# Mutating a minibinder against a pyridoxamine 5'-phosphate oxidase family protein

The target was a pyridoxamine 5'-phosphate oxidase family protein from Candidatus Binatus sp.

Target sequence: MEAAQKDRVAAMLAEVQVAILVTQGDQWPTATMQAFAETPEFDLLFIMNDTTEKFQNLLKHPHVTVFLDAREKGKVETFEISRLLIQGVAIEVERESAEWDAMKAVFLKKSPFEAPFFKFPTLRMMRVRPKRLSYAGADRVAFKVEF

Starting binder: SEEEERNAIAGKELKALAKELRAVALGPEDDQAKAREIKQQMTDILEAHSGFYLDIWIDLTAVIGETDNEKIAEIIFNFLFDNESLLFGLSS

Structure prediction before any mutation:
């Protein structure tokens, strides 16, 4: 990934607060809108309760699609909206580990409102490692990246 | 439309129940039975209507952070995630 491409992706991830997480169900995919946080490597962090359909889907099928856009800051009628689609593999962050503590800090820096959920032992964190990324800017610059 | 009116009424009812649940959670008594009763009333409303009730999610997440009653906080936490798709208007 070129430096200018990294800058565009990093800027968009920092600007957008919610993403659509798509997981594979037995019959239908499940799509949920939820908070996320990014790492410098463009991993995406999501939290969820272990009873949710999306978590149960991830136990069977770790490949996910993540979509996000900045439509609030764009012009919809002319499609001047930055968009990002990420396909990746979700790996559970082990509770009570050094990685958990580090990724909790990263997540709560972006989404401090969700701190209360960390009280509960059924809360799980998934780290999505990107495999493919498609970017389309409001200025019509577009590119794809394989990791 | 009639559906928009029903969803607005449901939103007001959910908001009132969320305020009641807040009062129970922050109150001096450990009234888990009342918290479960309110949870069930809110669940019933969500199952009967489709809509977007993000303010309920926000309000109750704040209650979890403010209360030191861990058992009532767990009741609220389970309500939120059991109904996550309905509170964001994304029915499964």
């Amino acid at each position: 990934m070129e430096a200018a491409q990294k800058d565009r992706v990093a800027a968009m991830l920092a600007e957008v607060q919610v993403a659509i997480l798509v997981t594979q169900g037995d019959q239908w995919p499940t799509a949920t809108m939820q908070a996320f946080a990014e790492t410098p490597e463009f991993d995406l962090l999501f939290i969820m309760n272990d009873t949710t359909e999306k978590f149960q889907n991830l136990l069977k099928h770790p490949h996910v699609t993540v979509f996000l856009d900045a439509r609030e800051k764009g012009k919809v009628e002319t499609f001047e909206i930055s968009r990002l689609l990420i396909q990746g593999v979700a790996i559970e962050v082990e509770r009570e580990s050094a990685e958990w503590d580090a990724m909790k800090a990263v997540f709560l820096k972006k989404s401090p409102f969700e701190a209360p959920f960390f009280k509960f032992p059924t809360l799980r964190m998934m780290r999505v490692r990107p495999k493919r990324l498609s970017y389309a800017g409001a200025d019509r610059v577009a590119f794809k990246v394989e990791f | 439309s009639e559906e928009e009116e029903r969803n607005a009424i449901a939103g007001k009812e959910l908001k009132a129940l969320a305020k009641e649940l807040r009062a129970v959670a922050l109150g001096p008594e450990d009234d888990q039975a009342k918290a479960r009763e309110i949870k069930q009333q809110m669940t019933d409303i969500l199952e009967a209507h489709s809509g977007f009730y993000l303010d309920i999610w926000i309000d109750l997440t704040a209650v979890i952070g403010e209360t030191d009653n861990e058992k009532i906080a767990e009741i609220i936490f389970n309500f939120l995630f059991d109904n996550e798709s309905l509170l964001f208007g994304l029915s499964s």

Every structure and binding outcome described here was predicted by computer, not measured.

## Helix 3, helix 4 and the binder's tail

The first variant put arginine in place of Ile58 on binder helix 3 and phenylalanine in place of Leu80 on helix 4. The old residues rested against target Phe113 and Phe117, respectively. The short version for this pair: likely much worse binding. The model could not place the binder reliably. A charge beside one aromatic ring or extra bulk beside the other could have been responsible.

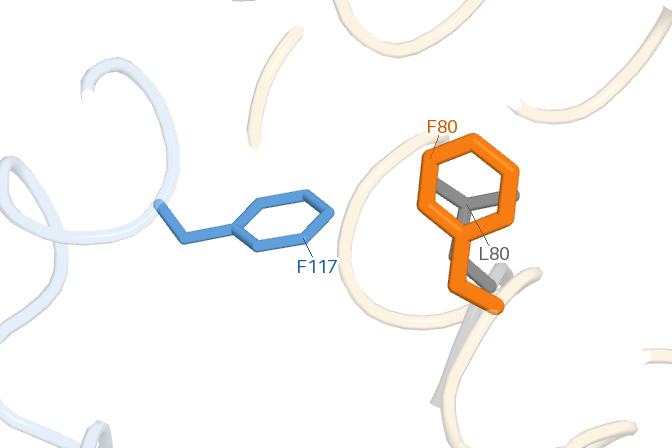
Phenylalanine in place of Leu80 near target Phe117, with the old side chain gray, the new one orange and target residues blue. Dashes in these pictures mark polar contacts in a single prediction; the discussion ignores those that don't recur across predictions.

Again from the starting design came valine in place of Phe77 and glutamate in place of Leu90. Phe77 sat among target Asn49, Phe117, Phe120 and Leu123, while Leu90, in the tail, only grazed target Ala31, Thr32 and Met33. Modeling suggested that the binder lost a great deal of affinity. Val77 reached only Phe120, Glu90 made no lasting contact, and binder Glu74 slipped off Phe120. Valine was probably too small, though the tail mutation may have contributed.

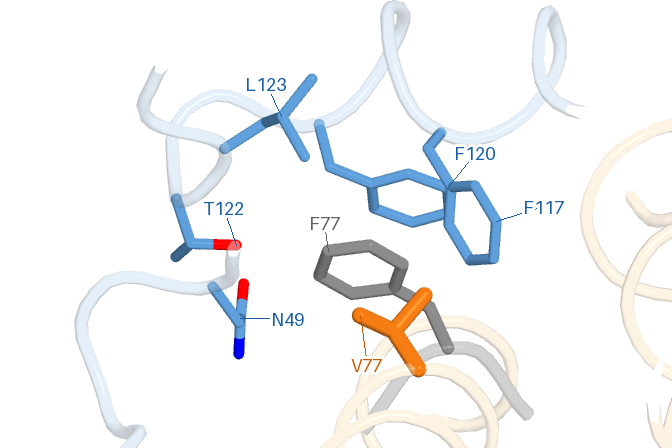
Valine in place of Phe77, with target Asn49, Phe117, Phe120 and Leu123.

Next came leucine in place of Glu84, which formed a salt bridge with target Lys54, and tyrosine in place of Phe88, which touched target Met33. Introducing them was predicted to lower binding sharply, and no trustworthy complex emerged. Leucine cannot pair with a lysine's charge, a plausible cost that could not be separated from the tyrosine's effect.

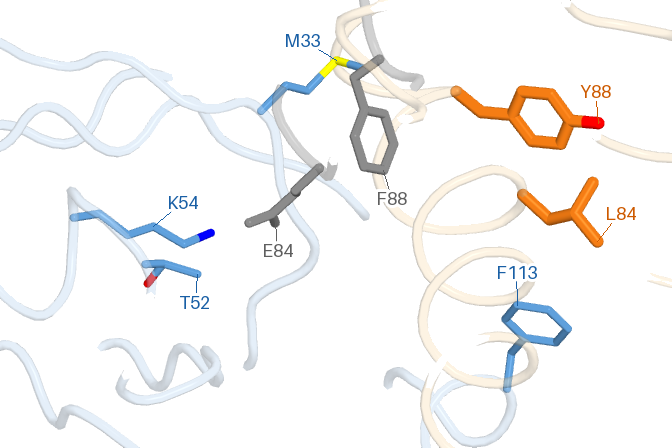
Leucine in place of Glu84 and tyrosine in place of Phe88, overlaid on the earlier pose near target Met33 and Lys54.

Another variant had leucine in place of Ile38 on helix 2 and phenylalanine in place of Leu87 on helix 4, neither of which had steadily touched the target. After these mutations, the predicted affinity was higher, and this became the working design. The new residues also stayed clear of the target. Elsewhere, binder Asn78 gained a hydrogen bond to target Asn49, Thr61 met target Pro116 and Ile64 met target Lys119, while Phe88 left Met33. Any benefit seemed indirect, and neither mutation could be singled out.

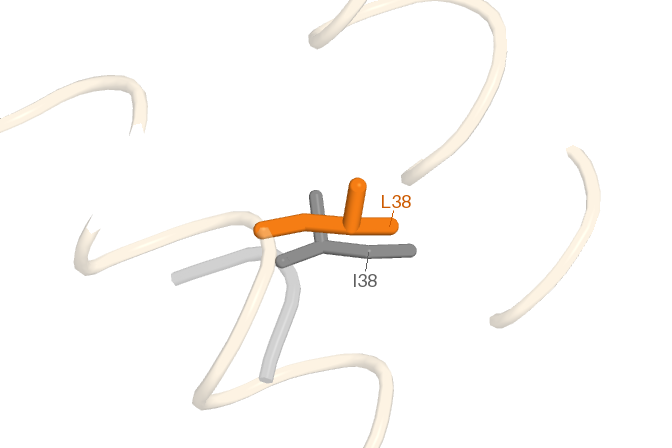
Leucine in place of Ile38, with no target residue close enough to draw.

## Around target Phe120

Methionine in place of Phe77 changed only the ring lying among target Asn49, Phe117, Phe120 and Leu123. The short version for methionine: likely worse binding. It kept the other neighbors but missed Leu123, and binder Glu74 lost touch with Phe120. A flexible hydrophobic chain apparently filled this space less well than a flat ring.

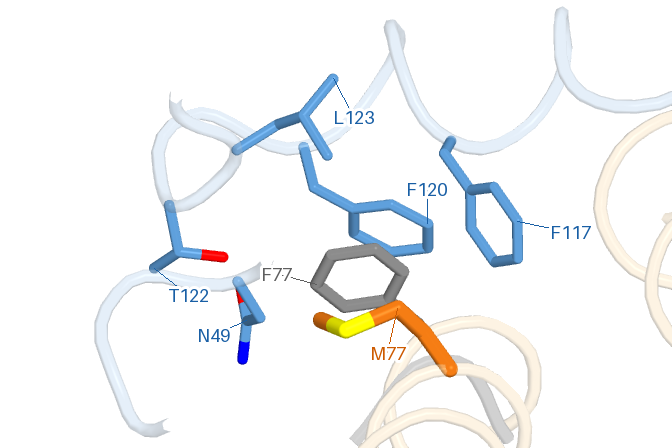
Methionine in place of Phe77, with target Asn49, Phe117, Phe120 and Leu123.

One turn back along helix 4, asparagine went in place of Ala73, which lay against target Phe120. According to the modeling, the binder lost much of its affinity. Asn73 still touched Phe120, but binder Glu74 no longer did, and new contacts from Thr67 to target Lys119 and Leu90 to target Met33 did not compensate. The larger, polar side chain may have crowded the ring, and asparagine also favors helices less than alanine does.

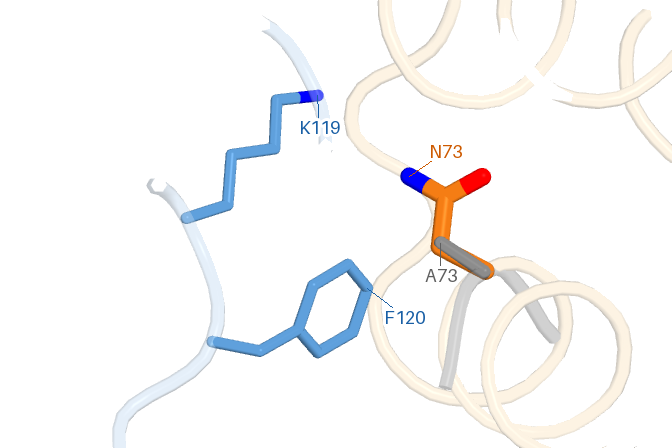
Asparagine in place of Ala73, beside target Lys119 and Phe120.

Tryptophan in place of Phe77 enlarged the ring next to target Phe117 and Phe120. It came with threonine in place of Ser92, the terminal residue, which had no stable target contact. Introducing the pair was expected to weaken binding greatly, and the binder's position became uncertain. Tryptophan was plausibly too bulky, although it was not tested alone.

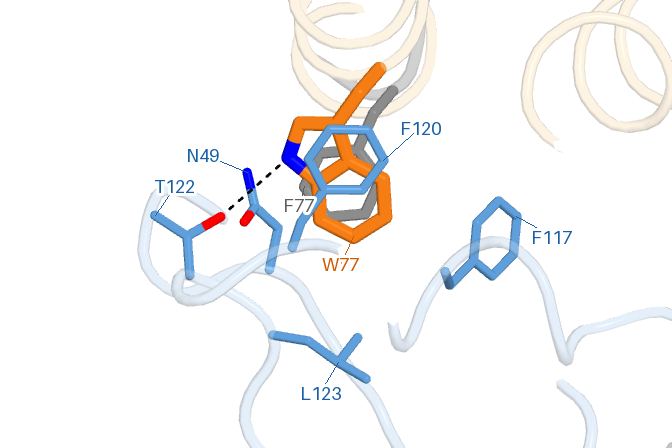
Tryptophan in place of Phe77, with target Asn49, Phe117, Phe120 and Leu123.

## Target residues 113 to 119 and Lys54

The next variant carried threonine in place of Asp44, off the interface on helix 2, and tyrosine in place of Trp57, which leaned on target Phe117 from helix 3. After these mutations, the computed affinity was lower. Yet Tyr57 kept Phe117, added target Phe113 and hydrogen-bonded to target Glu114, while Thr44 stayed away from the target. The contacts did not explain the loss.

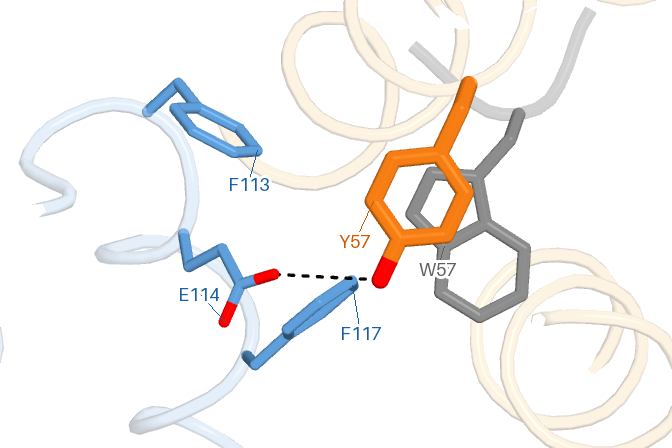
Tyrosine in place of Trp57, with target Phe113, Glu114 and Phe117.

Methionine in place of Phe77, the ring beside target Phe117 and Phe120, then returned together with lysine in place of Glu84, the partner of target Lys54. The short version for this combination: likely far worse binding. No dependable binding arrangement was found. Methionine alone had cost less in the same working design, so the lysine probably added harm by facing Lys54 with a like charge.

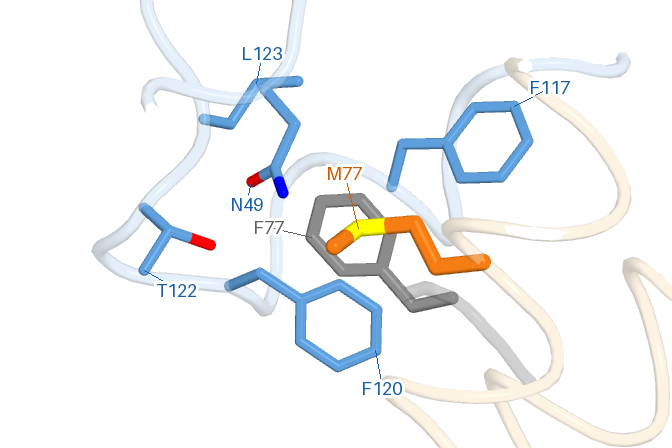
Methionine in place of Phe77, shown with target Asn49, Phe117, Phe120 and Leu123.

On helix 3, isoleucine went in place of Thr61, which contacted target Pro116 and Phe117. Modeling suggested that the binder gained affinity, and the mutation joined the working design. Ile61 held those neighbors and also reached target Phe113 and Glu114. Binder Phe81 picked up target Leu123, though Ile64 stopped nestling against Lys119. Isoleucine branches like threonine but is longer and has no hydroxyl, which likely suited this largely hydrophobic surface.

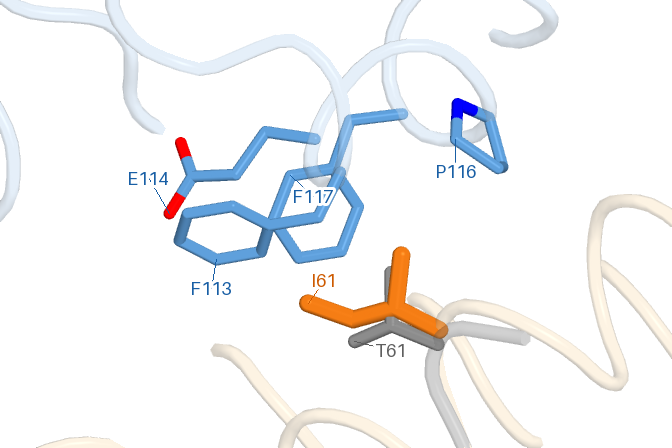
Isoleucine in place of Thr61, with target Phe113, Glu114, Pro116 and Phe117.

Valine in place of that new Ile61 was paired with phenylalanine in place of Ile64, which touched target Pro116, Phe117 and Phe120 and made a backbone hydrogen bond with Lys119. Introducing both was predicted to reduce binding severely. Val61 fell short of Phe113 and Glu114. Phe64 lay against the same target residues but lost the hydrogen bond, while binder Gly65 formed one to Lys119. Helix 4's contacts shifted too, suggesting that the smaller residue, the larger one or both had reseated the binder.

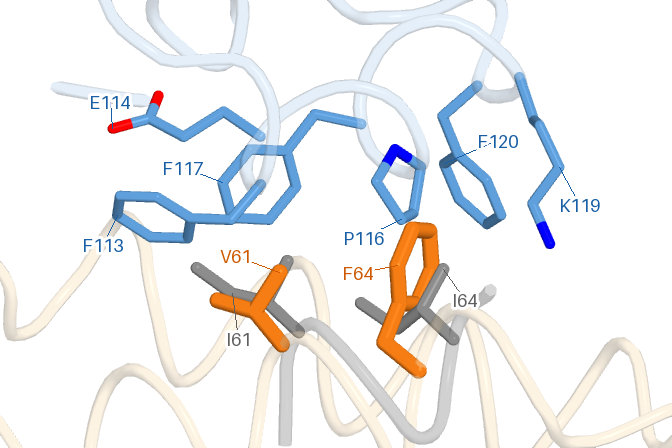
Valine in place of Ile61 and phenylalanine in place of Ile64, with target Phe113, Pro116, Phe117, Lys119 and Phe120.

Lysine in place of Thr43 on helix 2 and phenylalanine in place of Leu54 on helix 3 altered residues with no regular target contact. After these mutations, the predicted affinity was about the same, and they were not kept. Lys43 remained off the interface. Binder Phe54 reached target Phe113, but that extra contact brought no evident benefit.

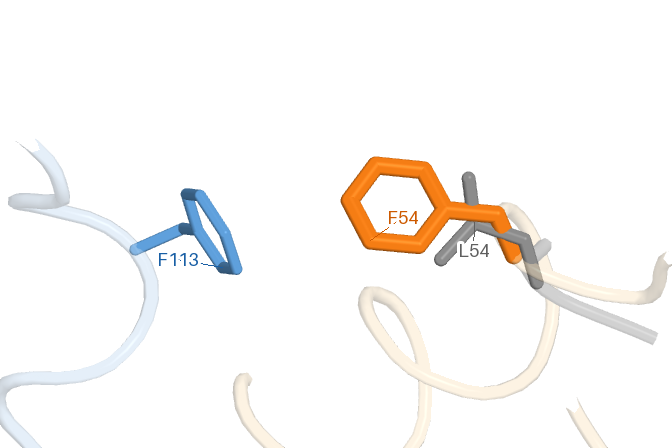
Phenylalanine in place of binder Leu54, beside target Phe113.

Then came leucine in place of Lys39, away from the target on helix 2, and glutamine in place of Glu84, the salt-bridge partner of target Lys54. The short version for these mutations: likely better binding. Both entered the working design. Gln84 hydrogen-bonded to Lys54, binder Trp57 gained a hydrogen bond to target Glu114, and Leu39 made no steady contact. A neutral hydrogen-bond acceptor apparently sufficed beside Lys54, though the gain could have come from either mutation.

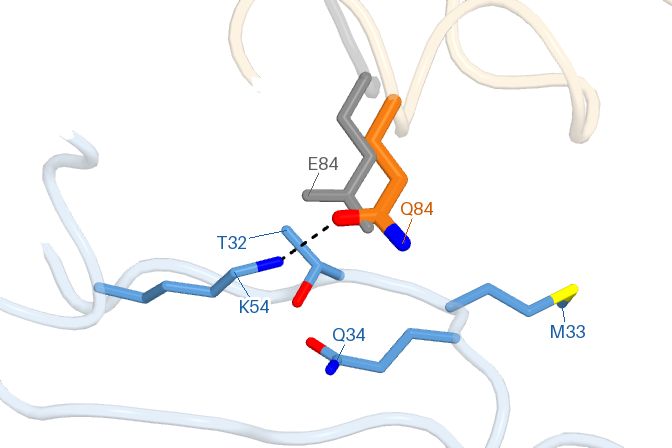
Glutamine in place of Glu84, with target Thr32, Met33, Gln34 and Lys54.

## Positions 77 and 61 beside target Phe117

Lysine in place of Phe77 again removed the ring from among target Asn49, Phe117, Phe120 and Leu123. The modeling pointed to a large loss of affinity. Lys77 hydrogen-bonded to target Asn49 and Thr122 and still touched Phe117 and Phe120, but it missed Leu123, and binder Glu74 lost Phe120. The new bonds probably could not repay the cost of losing the ring and burying a charge.

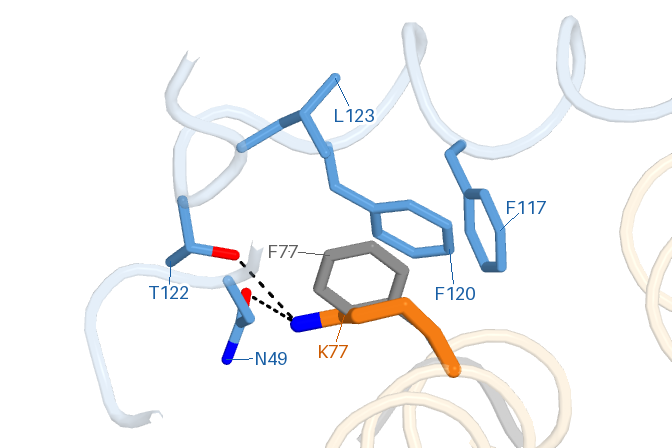
Lysine in place of Phe77, with target Asn49, Phe117, Phe120, Thr122 and Leu123.

Threonine in place of Ile61 restored the original residue where isoleucine had spanned target Phe113, Glu114, Pro116 and Phe117. Introducing it was predicted to lower binding. Thr61 retained only Pro116 and Phe117, although binder Trp57 now touched Phe113. This mirrored the earlier swap and supported the idea that isoleucine's hydrophobic reach mattered.

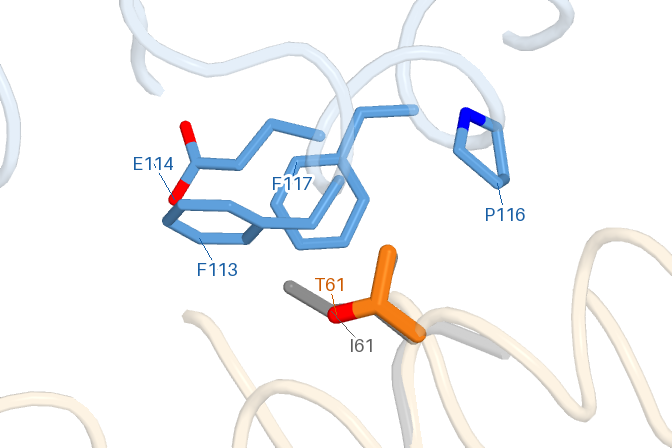
Threonine in place of Ile61, with target Phe113, Glu114, Pro116 and Phe117.

Phenylalanine in place of Ile61 put a ring at the same spot between target Phe113 and Phe117. After this mutation, the expected affinity was far lower, and the model could not settle on a convincing complex. The site seemed to reward hydrophobic bulk only up to about isoleucine's size and shape.

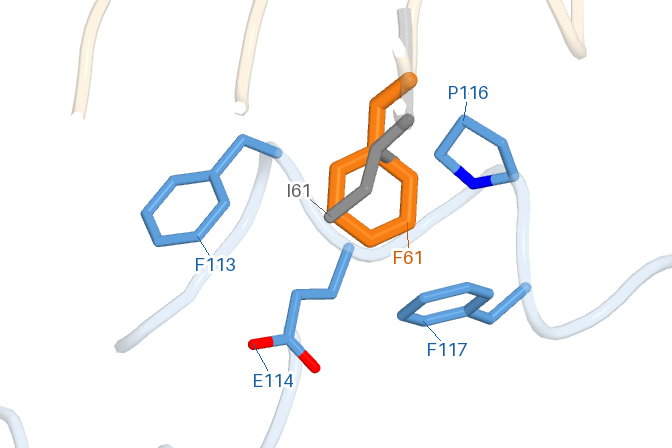
Phenylalanine in place of Ile61, with target Phe113, Glu114, Pro116 and Phe117.

## The interface as a whole

The best design carried Leu38, Leu39, Ile61, Gln84 and Phe87. Its interface was confidently modeled, and its predicted binding was far better than the starting binder's.

Final binder: SEEEERNAIAGKELKALAKELRAVALGPEDDQAKARELLQQMTDILEAHSGFYLDIWIDLIAVIGETDNEKIAEIIFNFLFDNQSLFFGLSS

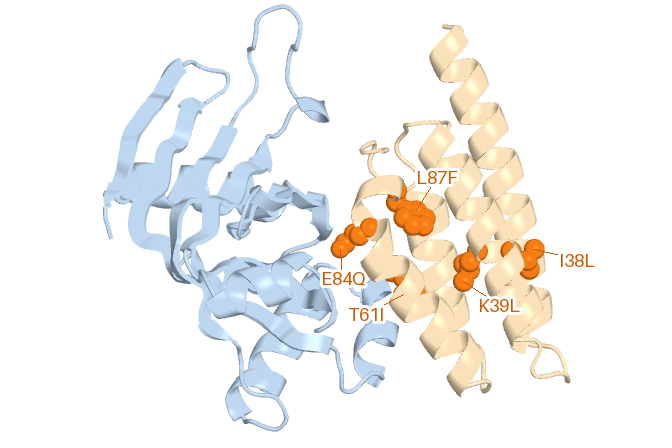
The final complex, with the target pale blue, the binder pale orange and side chains that differ from the start as orange spheres.

The predictions favored closely fitted hydrophobic side chains over target Phe113, Pro116, Phe117 and Phe120. Single mutations gave the clearest evidence: isoleucine at binder position 61, phenylalanine at 77 and a small alanine at 73. Trp57, Ile58, Ile64 and Leu80 also lined this surface, though they were only changed in pairs. Phe81, never mutated, linked target Phe117 and Leu123 to Met48, Asn49 and Thr52, while binder Phe52 and Phe88 covered target Met33.

Around that core, the favored design offered hydrogen bonds from Trp57 to target Glu114, Asn78 to target Asn49 and Gln84 to target Lys54, plus the backbone bond between Ile64 and target Lys119. Position 84 appeared to want a partner for lysine, either glutamine or glutamate, rather than leucine or another lysine. The predictions argued against a ring or a shorter side chain at 61, asparagine at 73, and trading the phenylalanine at 77 for something smaller, larger, more flexible or charged, even when the replacement made new hydrogen bonds.